Q: The target is a 2Fe-2S ferredoxin from Perkinsus marinus: MLSSHLRSKLPVVLGAVRGVPGLRYFSSTNHVLLNFVDSEGNAVKTVSAPVGQSLLEVAHANDIDIEAACGGQCACATCHMILPEDVFKLIPEPDEEELDMLDLAAEVTDTSRLGCQVTVIPEMDKMTIRLPSEALSQML

The starting design is an 80-residue minibinder: PSRFLREMMKRAKTYLERAKRAMAASGAGAEAARQRDIMILNVKLQKYQREYRKAKSERDKRMVIEIYNIARYALNLLLQ

The two are predicted to dock like this:
Amino acid sequence: MLSSHLRSKLPVVLGAVRGVPGLRYFSSTNHVLLNFVDSEGNAVKTVSAPVGQSLLEVAHANDIDIEAACGGQCACATCHMILPEDVFKLIPEPDEEELDMLDLAAEVTDTSRLGCQVTVIPEMDKMTIRLPSEALSQML
Amino acid sequence: PSRFLREMMKRAKTYLERAKRAMAASGAGAEAARQRDIMILNVKLQKYQREYRKAKSERDKRMVIEIYNIARYALNLLLQ
């Protein structure tokens, strides 16, 4: 028992409890549940996201079709995501470089961020992230 | 005015201030920044035209016109 307890200190990189039936992820500070929806609010996918990853990394790891032309370097607007207002106000404000790229994005809102610039934090558990209608409104 | 329109105005003024500074700048980095702002402003002018058509009130329409004029002036400075 004690030795298996010590081995359960695995790094968060793989979410050491990922194979546990009946998971208590909503109580873990290492992972949160994220609900991705499309521009109309229809469910796309609910995923388990490790704290410390960017929203873009989470989306790509879970096969959510987000273009990331710049590879997450804040040099394009293709990872545009719309956050809940309470989370938007909680996280650091976007810097000027992100704001310039958001100006190229279609369907920008008051709570828009680039997914590559937003890091998952425990307070994001069960939040809903809206993905804009990229194909119909892209300006580039 | 709505928060959305106020943010649009703030962004237009930011581009104008950057355009004014670009008039004094030189070098490859300054040229790249200037070309990027030209690209952004061209996109934003199209967005402002759509916002004008969507605006329901005369007050909002006038504010979008002001935002457009600021951005147009910034673009003209960069194109000199």
């Amino acid at each position: 028992m004690l030795s298996s307890h010590l081995r359960s200190k695995l790094p968060v990189v793989l979410g050491a409890v990922r194979g546990v039936p009946g998971l208590r992820y909503f109580s873990s500070t290492n992972h949160v549940l994220l609900n991705f929806v499309d521009s109309e609010g229809n469910a796309v996918k609910t995923v388990s996201a490790p704290v410390g990853q960017s929203l873009l990394e989470v989306a790509h790891a879970n096969d959510i079709d987000i273009e990331a032309a710049c590879g997450g370097q804040c040099a394009c607007a293709t990872c545009h995501m719309i956050l809940p207002e309470d989370v938007f106000k909680l996280i650091p404000e976007p810097d000027e470089e992100e704001l310039d790229m958001l100006d190229l994005a279609a369907e920008v809102t008051d709570t828009s961020r680039l997914g590559c610039q937003v890091t998952v934090i425990p307070e994001m558990d069960k939040m809903t992230i809206r993905l804009p209608s990229e194909a119909l409104s892209q300006m580039l | 005015p709505s928060r959305f329109l106020r943010e649009m105005m703030k962004r237009a003024k930011t581009y104008l201030e950057r355009a004014k500074r670009a008039m004094a700048a030189s070098g490859a980095g300054a040229e790249a920044a200037r070309q990027r702002d030209i690209m952004i402003l061209n996109v934003k002018l199209q967005k402002y035209q759509r916002e004008y058509r969507k605006a329901k009130s005369e007050r909002d329409k006038r504010m979008v016109i002001e935002i457009y004029n600021i951005a147009r002036y910034a673009l003209n400075l960069l194109l000199q």

Where do they meet?

A: All structures and outcomes here are computed predictions, not measurements. The site centres on an acidic helical stretch of the target, where Glu96, Glu97, Asp100 and Asp103 lie among hydrophobic Leu99, Met101 and Leu104. Target loops add Cys74, Ala105, Val108 and Asp110. The binder faces this surface with helices 1 and 2. Each mutant is built on and compared with the current lead, the best binder so far.

Q: Does p.Glu7Ile damage the interface?

A: No, predicted binding holds about level. This helix 1 position makes no steady target contact as either glutamate or isoleucine, which may explain the tolerance. Binder Phe4 gains packing against target Thr109 without evident benefit, and the starting design remains the current lead.

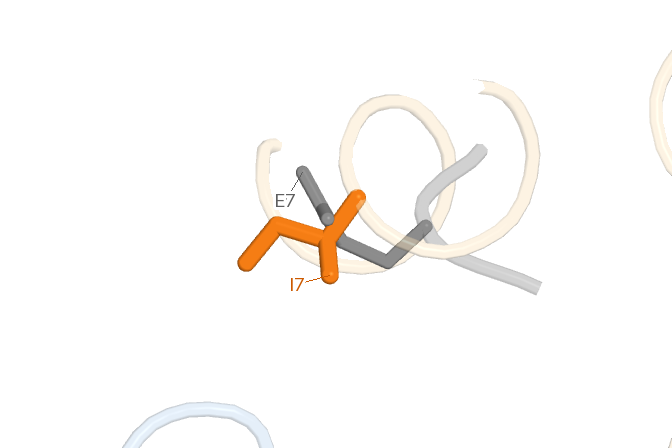
The p.Glu7Ile site, with the old side chain gray and the new one orange; target residues, blue in close-ups, are too distant to appear here. In every panel, a dashed line is a polar contact in that particular model; a bond that most other predictions lack is treated as absent in the text.

Q: In which direction does p.Arg18Tyr shift affinity?

A: Downward; predicted affinity drops sharply. Arg18, on binder helix 1, forms salt bridges with target Glu96 and Asp100, and the mutant has no reliable placement on the target. Neutral tyrosine presumably cannot replace that charge pairing.

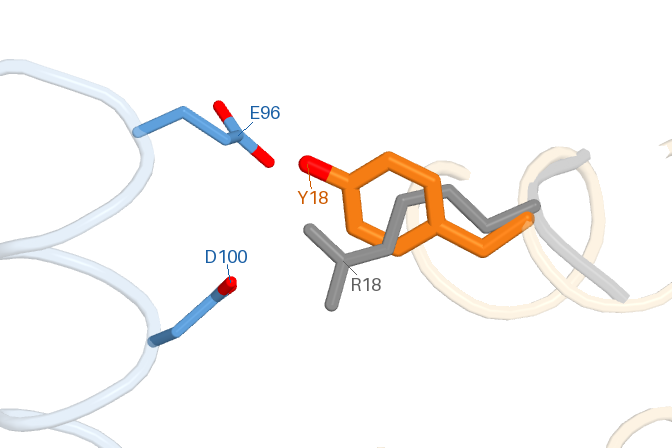
The p.Arg18Tyr mutant overlaid on the earlier pose, beside target Glu96 and Asp100.

Q: Is the interaction reinforced by p.Arg18Ser with p.Ile40Lys?

A: No, it is likely badly undermined, and no clear binding mode emerges. Serine cannot make Arg18's salt bridges, while lysine puts a charge where Ile40, on binder helix 2, rests against target Asp100 and Leu104. Either could be responsible.

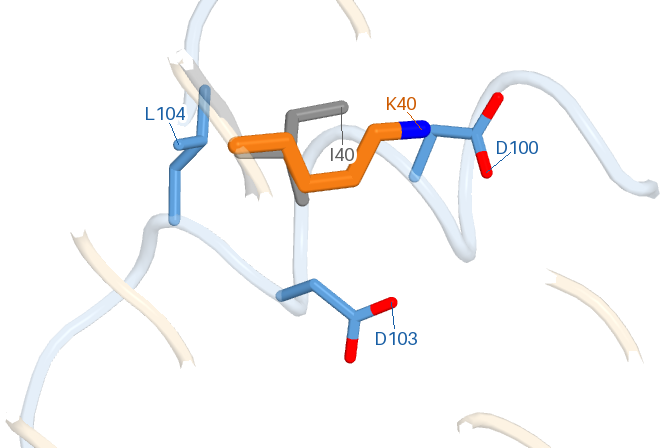
The p.Ile40Lys change overlaid on the earlier pose, with target Asp100, Asp103 and Leu104.

Q: Does p.Phe4Val with p.Arg18Asp leave affinity intact?

A: No, predicted affinity falls steeply, leaving the binder's position uncertain. Phe4, on binder helix 1, only grazes target Val108 and Asp110. Aspartate at 18 is the likelier cause, since it would repel target Glu96 and Asp100, but the pair does not isolate it.

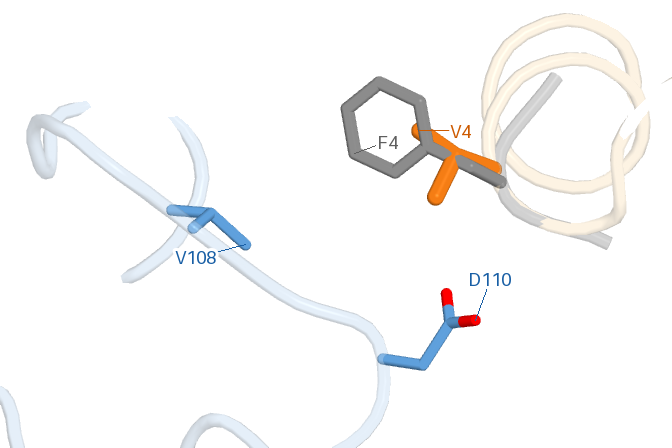
The p.Phe4Val change overlaid on the earlier pose, near target Val108 and Asp110.

Q: Can you tell me whether p.Ile40Tyr damages the interface?

A: Yes, binding likely suffers greatly. Binder Ile40 fits against target Asp100 and Leu104, and with tyrosine there is no dependable complex. The bulky ring may simply be too large for that space.

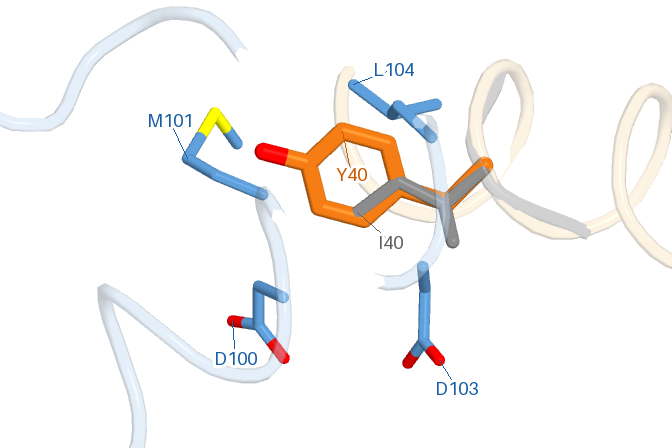
The p.Ile40Tyr mutant overlaid on the earlier pose, with target Asp100, Met101, Asp103 and Leu104.

Q: Which way does affinity move with p.Val43Leu and p.Lys44Asp?

A: Far downward in the prediction, with no settled pose. On binder helix 2, Val43 touches target Leu104, while Lys44 lies against target Asp103 and forms a salt bridge with it. Aspartate would turn that attraction into repulsion, and leucine might crowd its neighbours; their effects cannot be separated.

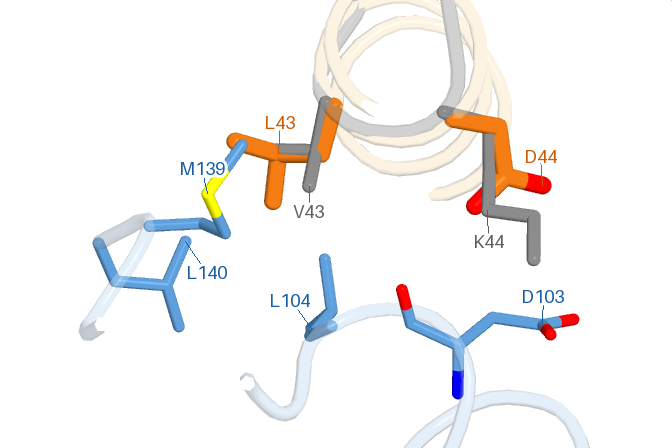
The p.Val43Leu and p.Lys44Asp changes overlaid on the earlier pose, with target Asp103, Leu104, Met139 and Leu140.

Q: Are p.Arg11Lys and p.Lys47Glu together likely to reinforce the interaction?

A: No, they likely weaken it severely, and the docking becomes unclear. Arg11, on binder helix 1, pairs with target Glu96, Asp100 and Asp103 and leans on Leu99. Lysine keeps the charge but lacks arginine's broad, forked tip. On binder helix 2, Lys47 hydrogen-bonds to the backbone of target Asp103 and Ala105, a donor role glutamate cannot fill. Both losses may matter.

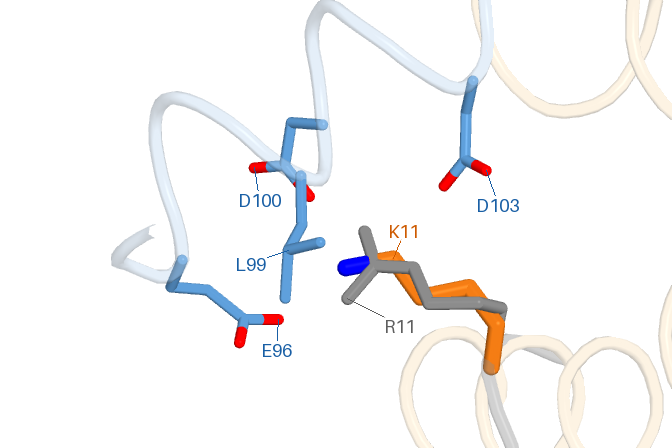
The p.Arg11Lys change overlaid on the earlier pose, with target Glu96, Leu99, Asp100 and Asp103.

Q: Does affinity survive p.Tyr15Arg with p.Arg50Trp?

A: No, it is predicted to drop heavily, with no trustworthy pose. Tyr15, on binder helix 1, hydrogen-bonds to target Asp100 and Asp103 and packs against the latter. Arg50, on binder helix 2, has no lasting target contact. That makes losing tyrosine the more plausible cause, though unproven, despite the acids awaiting the new arginine.

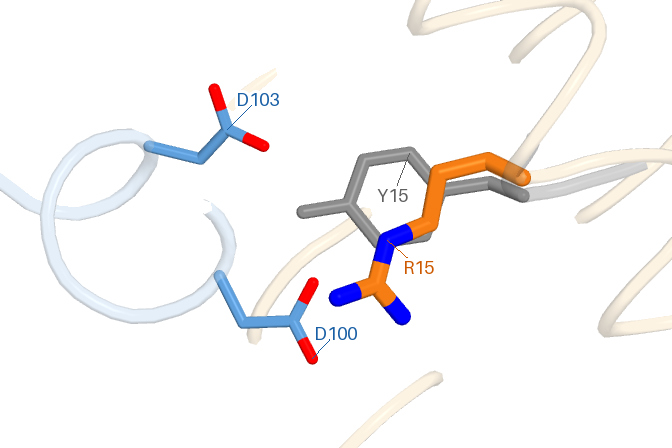
The p.Tyr15Arg change overlaid on the earlier pose, beside target Asp100 and Asp103.

Q: Does p.Tyr15Leu with p.Lys44Tyr harm the interface?

A: Yes, binding likely suffers badly, and the new contacts are uncertain. Leucine lacks the hydroxyl that reaches target Asp100 and Asp103, and tyrosine at 44 cannot keep the salt bridge to Asp103. Neither mutation can be blamed alone.

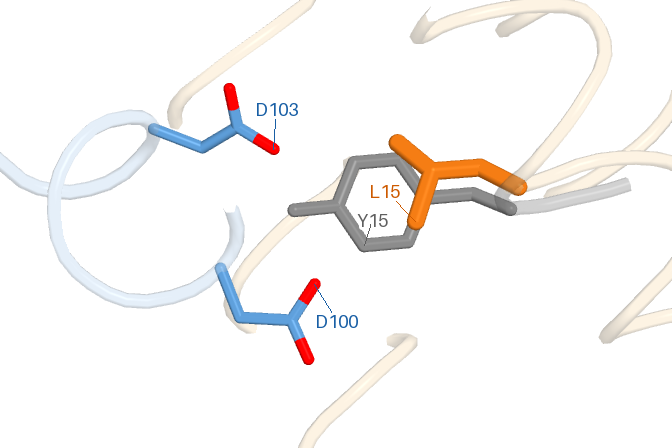
The p.Tyr15Leu site with target Asp100 and Asp103.

Q: In which direction does p.Ala33Lys shift affinity?

A: Upward; affinity likely rises, and this mutant becomes the current lead. Neither alanine nor lysine at this helix 2 position touches the target steadily, so contacts do not explain the gain. Longer-range attraction to the acidic surface is one possibility.

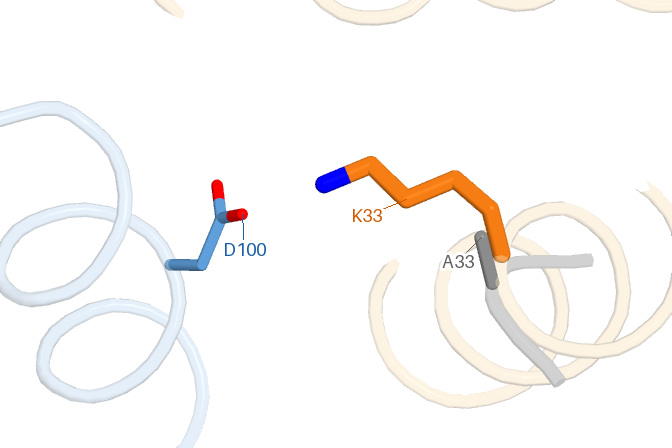
The p.Ala33Lys site with target Asp100.

Q: With Lys33 carried forward, does p.Arg11Phe reinforce the interaction?

A: No, it is likely greatly undermined. In the current lead, Arg11 forms salt bridges with target Asp100 and Asp103 and touches Leu99. Phenylalanine yields no convincing complex, probably because it offers packing without charge pairing.

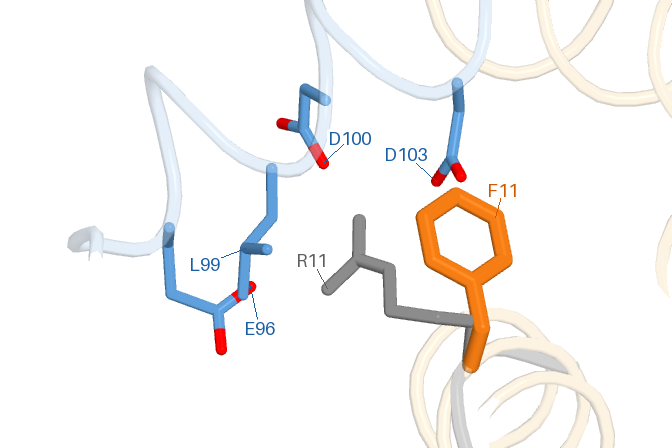
The p.Arg11Phe mutant overlaid on the earlier pose, with target Glu96, Leu99, Asp100 and Asp103.

Q: Does p.Arg11Tyr leave affinity intact?

A: No, predicted affinity plunges, and the binder again lacks a reliable placement. Tyrosine's hydroxyl can donate a hydrogen bond, but that seems a poor substitute for salt bridges to target Asp100 and Asp103.

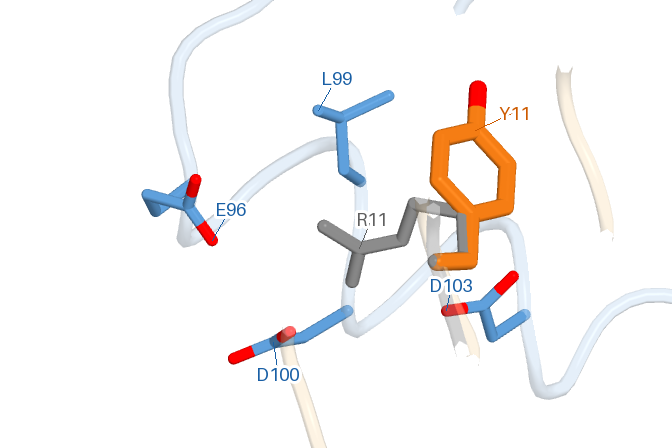
The p.Arg11Tyr mutant overlaid on the earlier pose, with target Glu96, Leu99, Asp100 and Asp103.

Q: Would p.Phe4Tyr damage the interface?

A: Yes, binding likely suffers. In the current lead, Phe4 rests against target Asp110, whereas tyrosine only brushes Val108 and Asp110. The added hydroxyl may keep the ring from settling against this loop.

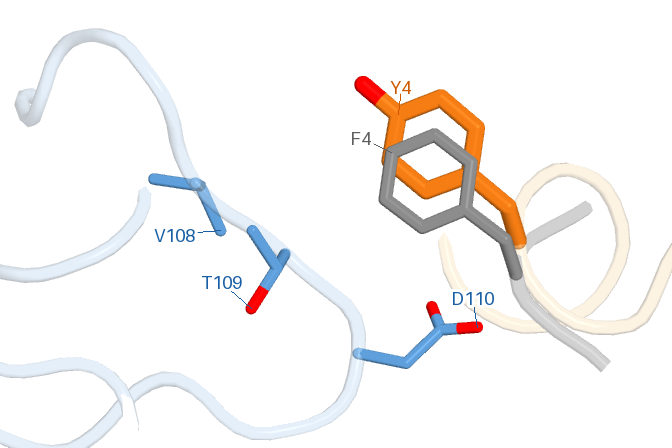
The p.Phe4Tyr site with target Val108, Thr109 and Asp110.

Q: Which way do p.Arg18Thr and p.Lys44Ile together move affinity?

A: Steeply downward in the prediction, with no well-defined complex. Threonine gives up the salt bridges to target Glu96 and Asp100, and isoleucine the one to Asp103. Given the other replacements of binder Arg18, its loss could suffice, so this says little about isoleucine at 44.

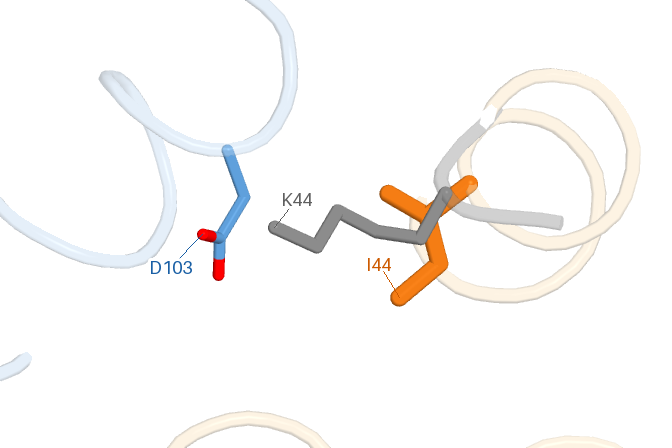
The p.Lys44Ile site with target Asp103.

Q: Is the interaction strengthened by p.Arg11Val?

A: No, it is likely much weaker, and the pose is unresolved. Short, nonpolar valine cannot pair with target Asp100 and Asp103. With small and aromatic replacements both faring poorly, the missing arginine looks like the common cause.

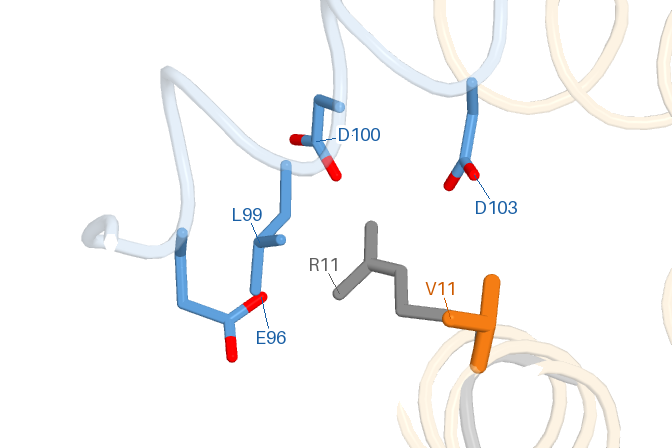
The p.Arg11Val mutant overlaid on the earlier pose, with target Glu96, Leu99, Asp100 and Asp103.

Q: Does p.Phe4Gln with p.Lys44Leu leave affinity unchanged?

A: No, predicted affinity increases greatly, and both mutations join Lys33 in the current lead. Binder Gln4 trades packing on target Asp110 for a hydrogen bond to the backbone of Val108. Binder Leu44 loses the salt bridge to target Asp103 but still packs there, and now also meets hydrophobic Leu104.

Elsewhere, binder Arg11 gains packing against target Asp103, and binder Tyr15 against target Asp100, while binder Ile40 exchanges target Leu104 for Met101. A snugger fit may outweigh the lost charge, but neither mutation can be credited alone.

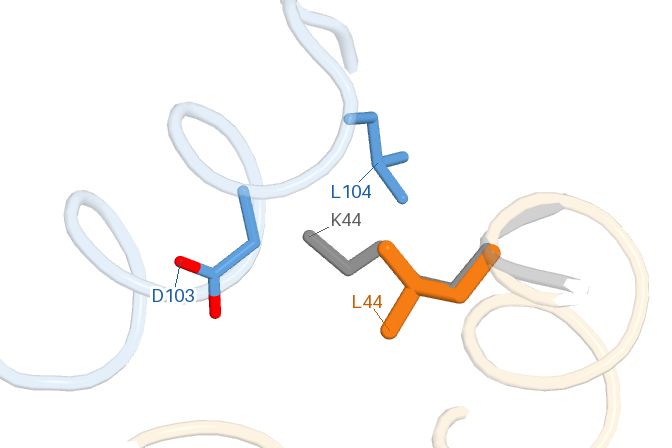
The p.Lys44Leu site with the old binder overlaid on the new pose, beside target Asp103 and Leu104.

Q: Does p.Asp37Lys damage the interface?

A: Yes, binding likely suffers severely. Asp37, on binder helix 2, sits near the like charge of target Asp100, so lysine would seem a natural fit. Yet the mutant cannot be placed with confidence, and the contacts do not explain why.

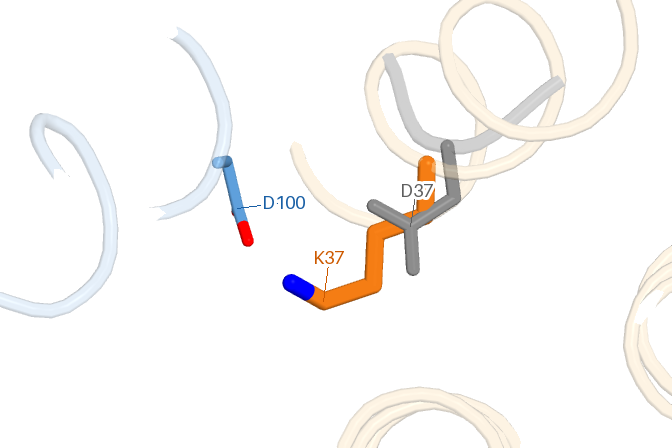
The p.Asp37Lys site with target Asp100.

Q: In which direction does p.Arg11Ile with p.Ile40Thr shift affinity?

A: Downward; a large drop is predicted, with no secure pose. Isoleucine cannot keep Arg11's salt bridges to target Glu96, Asp100 and Asp103. Threonine offers less nonpolar surface where binder Ile40 meets target Asp100 and Met101, though losing arginine could account for the drop by itself.

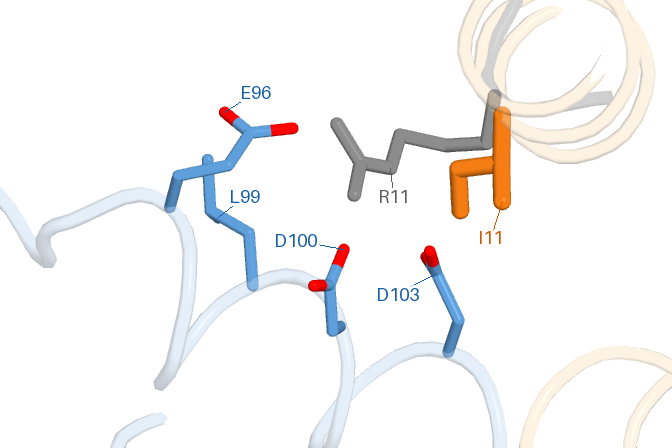
The p.Arg11Ile change overlaid on the earlier pose, with target Glu96, Leu99, Asp100 and Asp103.

Q: Is the interaction reinforced by p.Gln4Trp with p.Lys47His?

A: No, it is likely deeply undermined. Neither new residue holds a target contact, so the backbone hydrogen bonds to target Val108, Asp103 and Ala105 disappear. Binder Arg11 also loses its salt bridge to target Glu96, binder Tyr15 stops packing on target Asp100, and binder Ile40 returns from target Met101 to Leu104. Those backbone bonds may help seat the whole interface, though their separate shares are unknown.

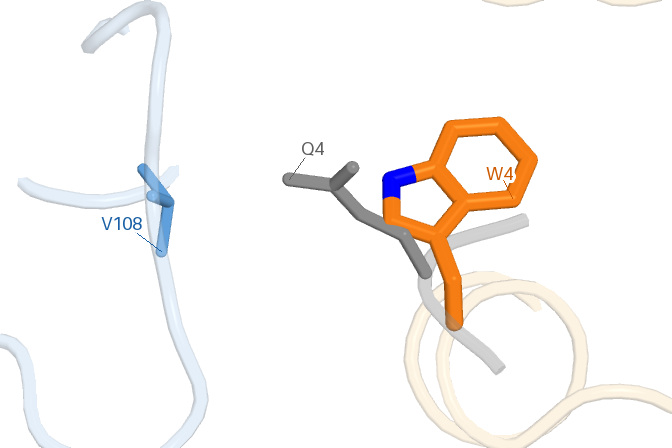
The p.Gln4Trp site with target Val108.

Q: Which design comes out best overall?

A: The one carrying p.Phe4Gln, p.Ala33Lys and p.Lys44Leu. It is predicted to bind far better than the start, with a confidently modelled interface.

Its sequence is: PSRQLREMMKRAKTYLERAKRAMAASGAGAEAKRQRDIMILNVLLQKYQREYRKAKSERDKRMVIEIYNIARYALNLLLQ

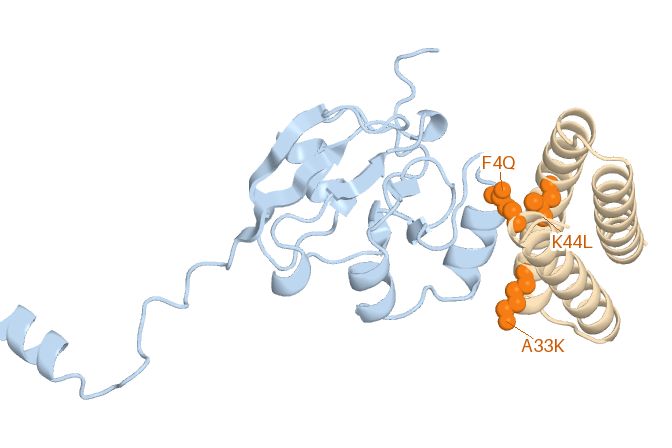
The whole final complex, with the target pale blue, the binder pale orange and the side chains that differ from the start as orange spheres.

Q: What does this target want from a binder?

A: The predictions favor arginines at binder positions 11 and 18, facing the acidic patch of target Glu96, Asp100 and Asp103. They also favor a compact hydrophobic residue like isoleucine at 40. Evidence from paired mutations supports Tyr15 as a hydrogen-bond donor to the target's acids, Val43 and Leu44 against target Leu104, and Gln4 and Lys47 for bonding to the target backbone. Lysine at 33 helps without a steady contact. Binder Arg3 and Arg36 form modelled salt bridges with target Asp110 and Asp100 respectively, but no mutant tests them.

The predictions disfavor replacing Arg11 or Arg18, putting tyrosine at 4 or 40, and turning Asp37 into lysine. Acids at 18, 44 or 47 also look unpromising, although each appears only alongside another mutation. Even on this acidic site, they favor positive charge at particular positions, with nonpolar packing around target Met101 and Leu104.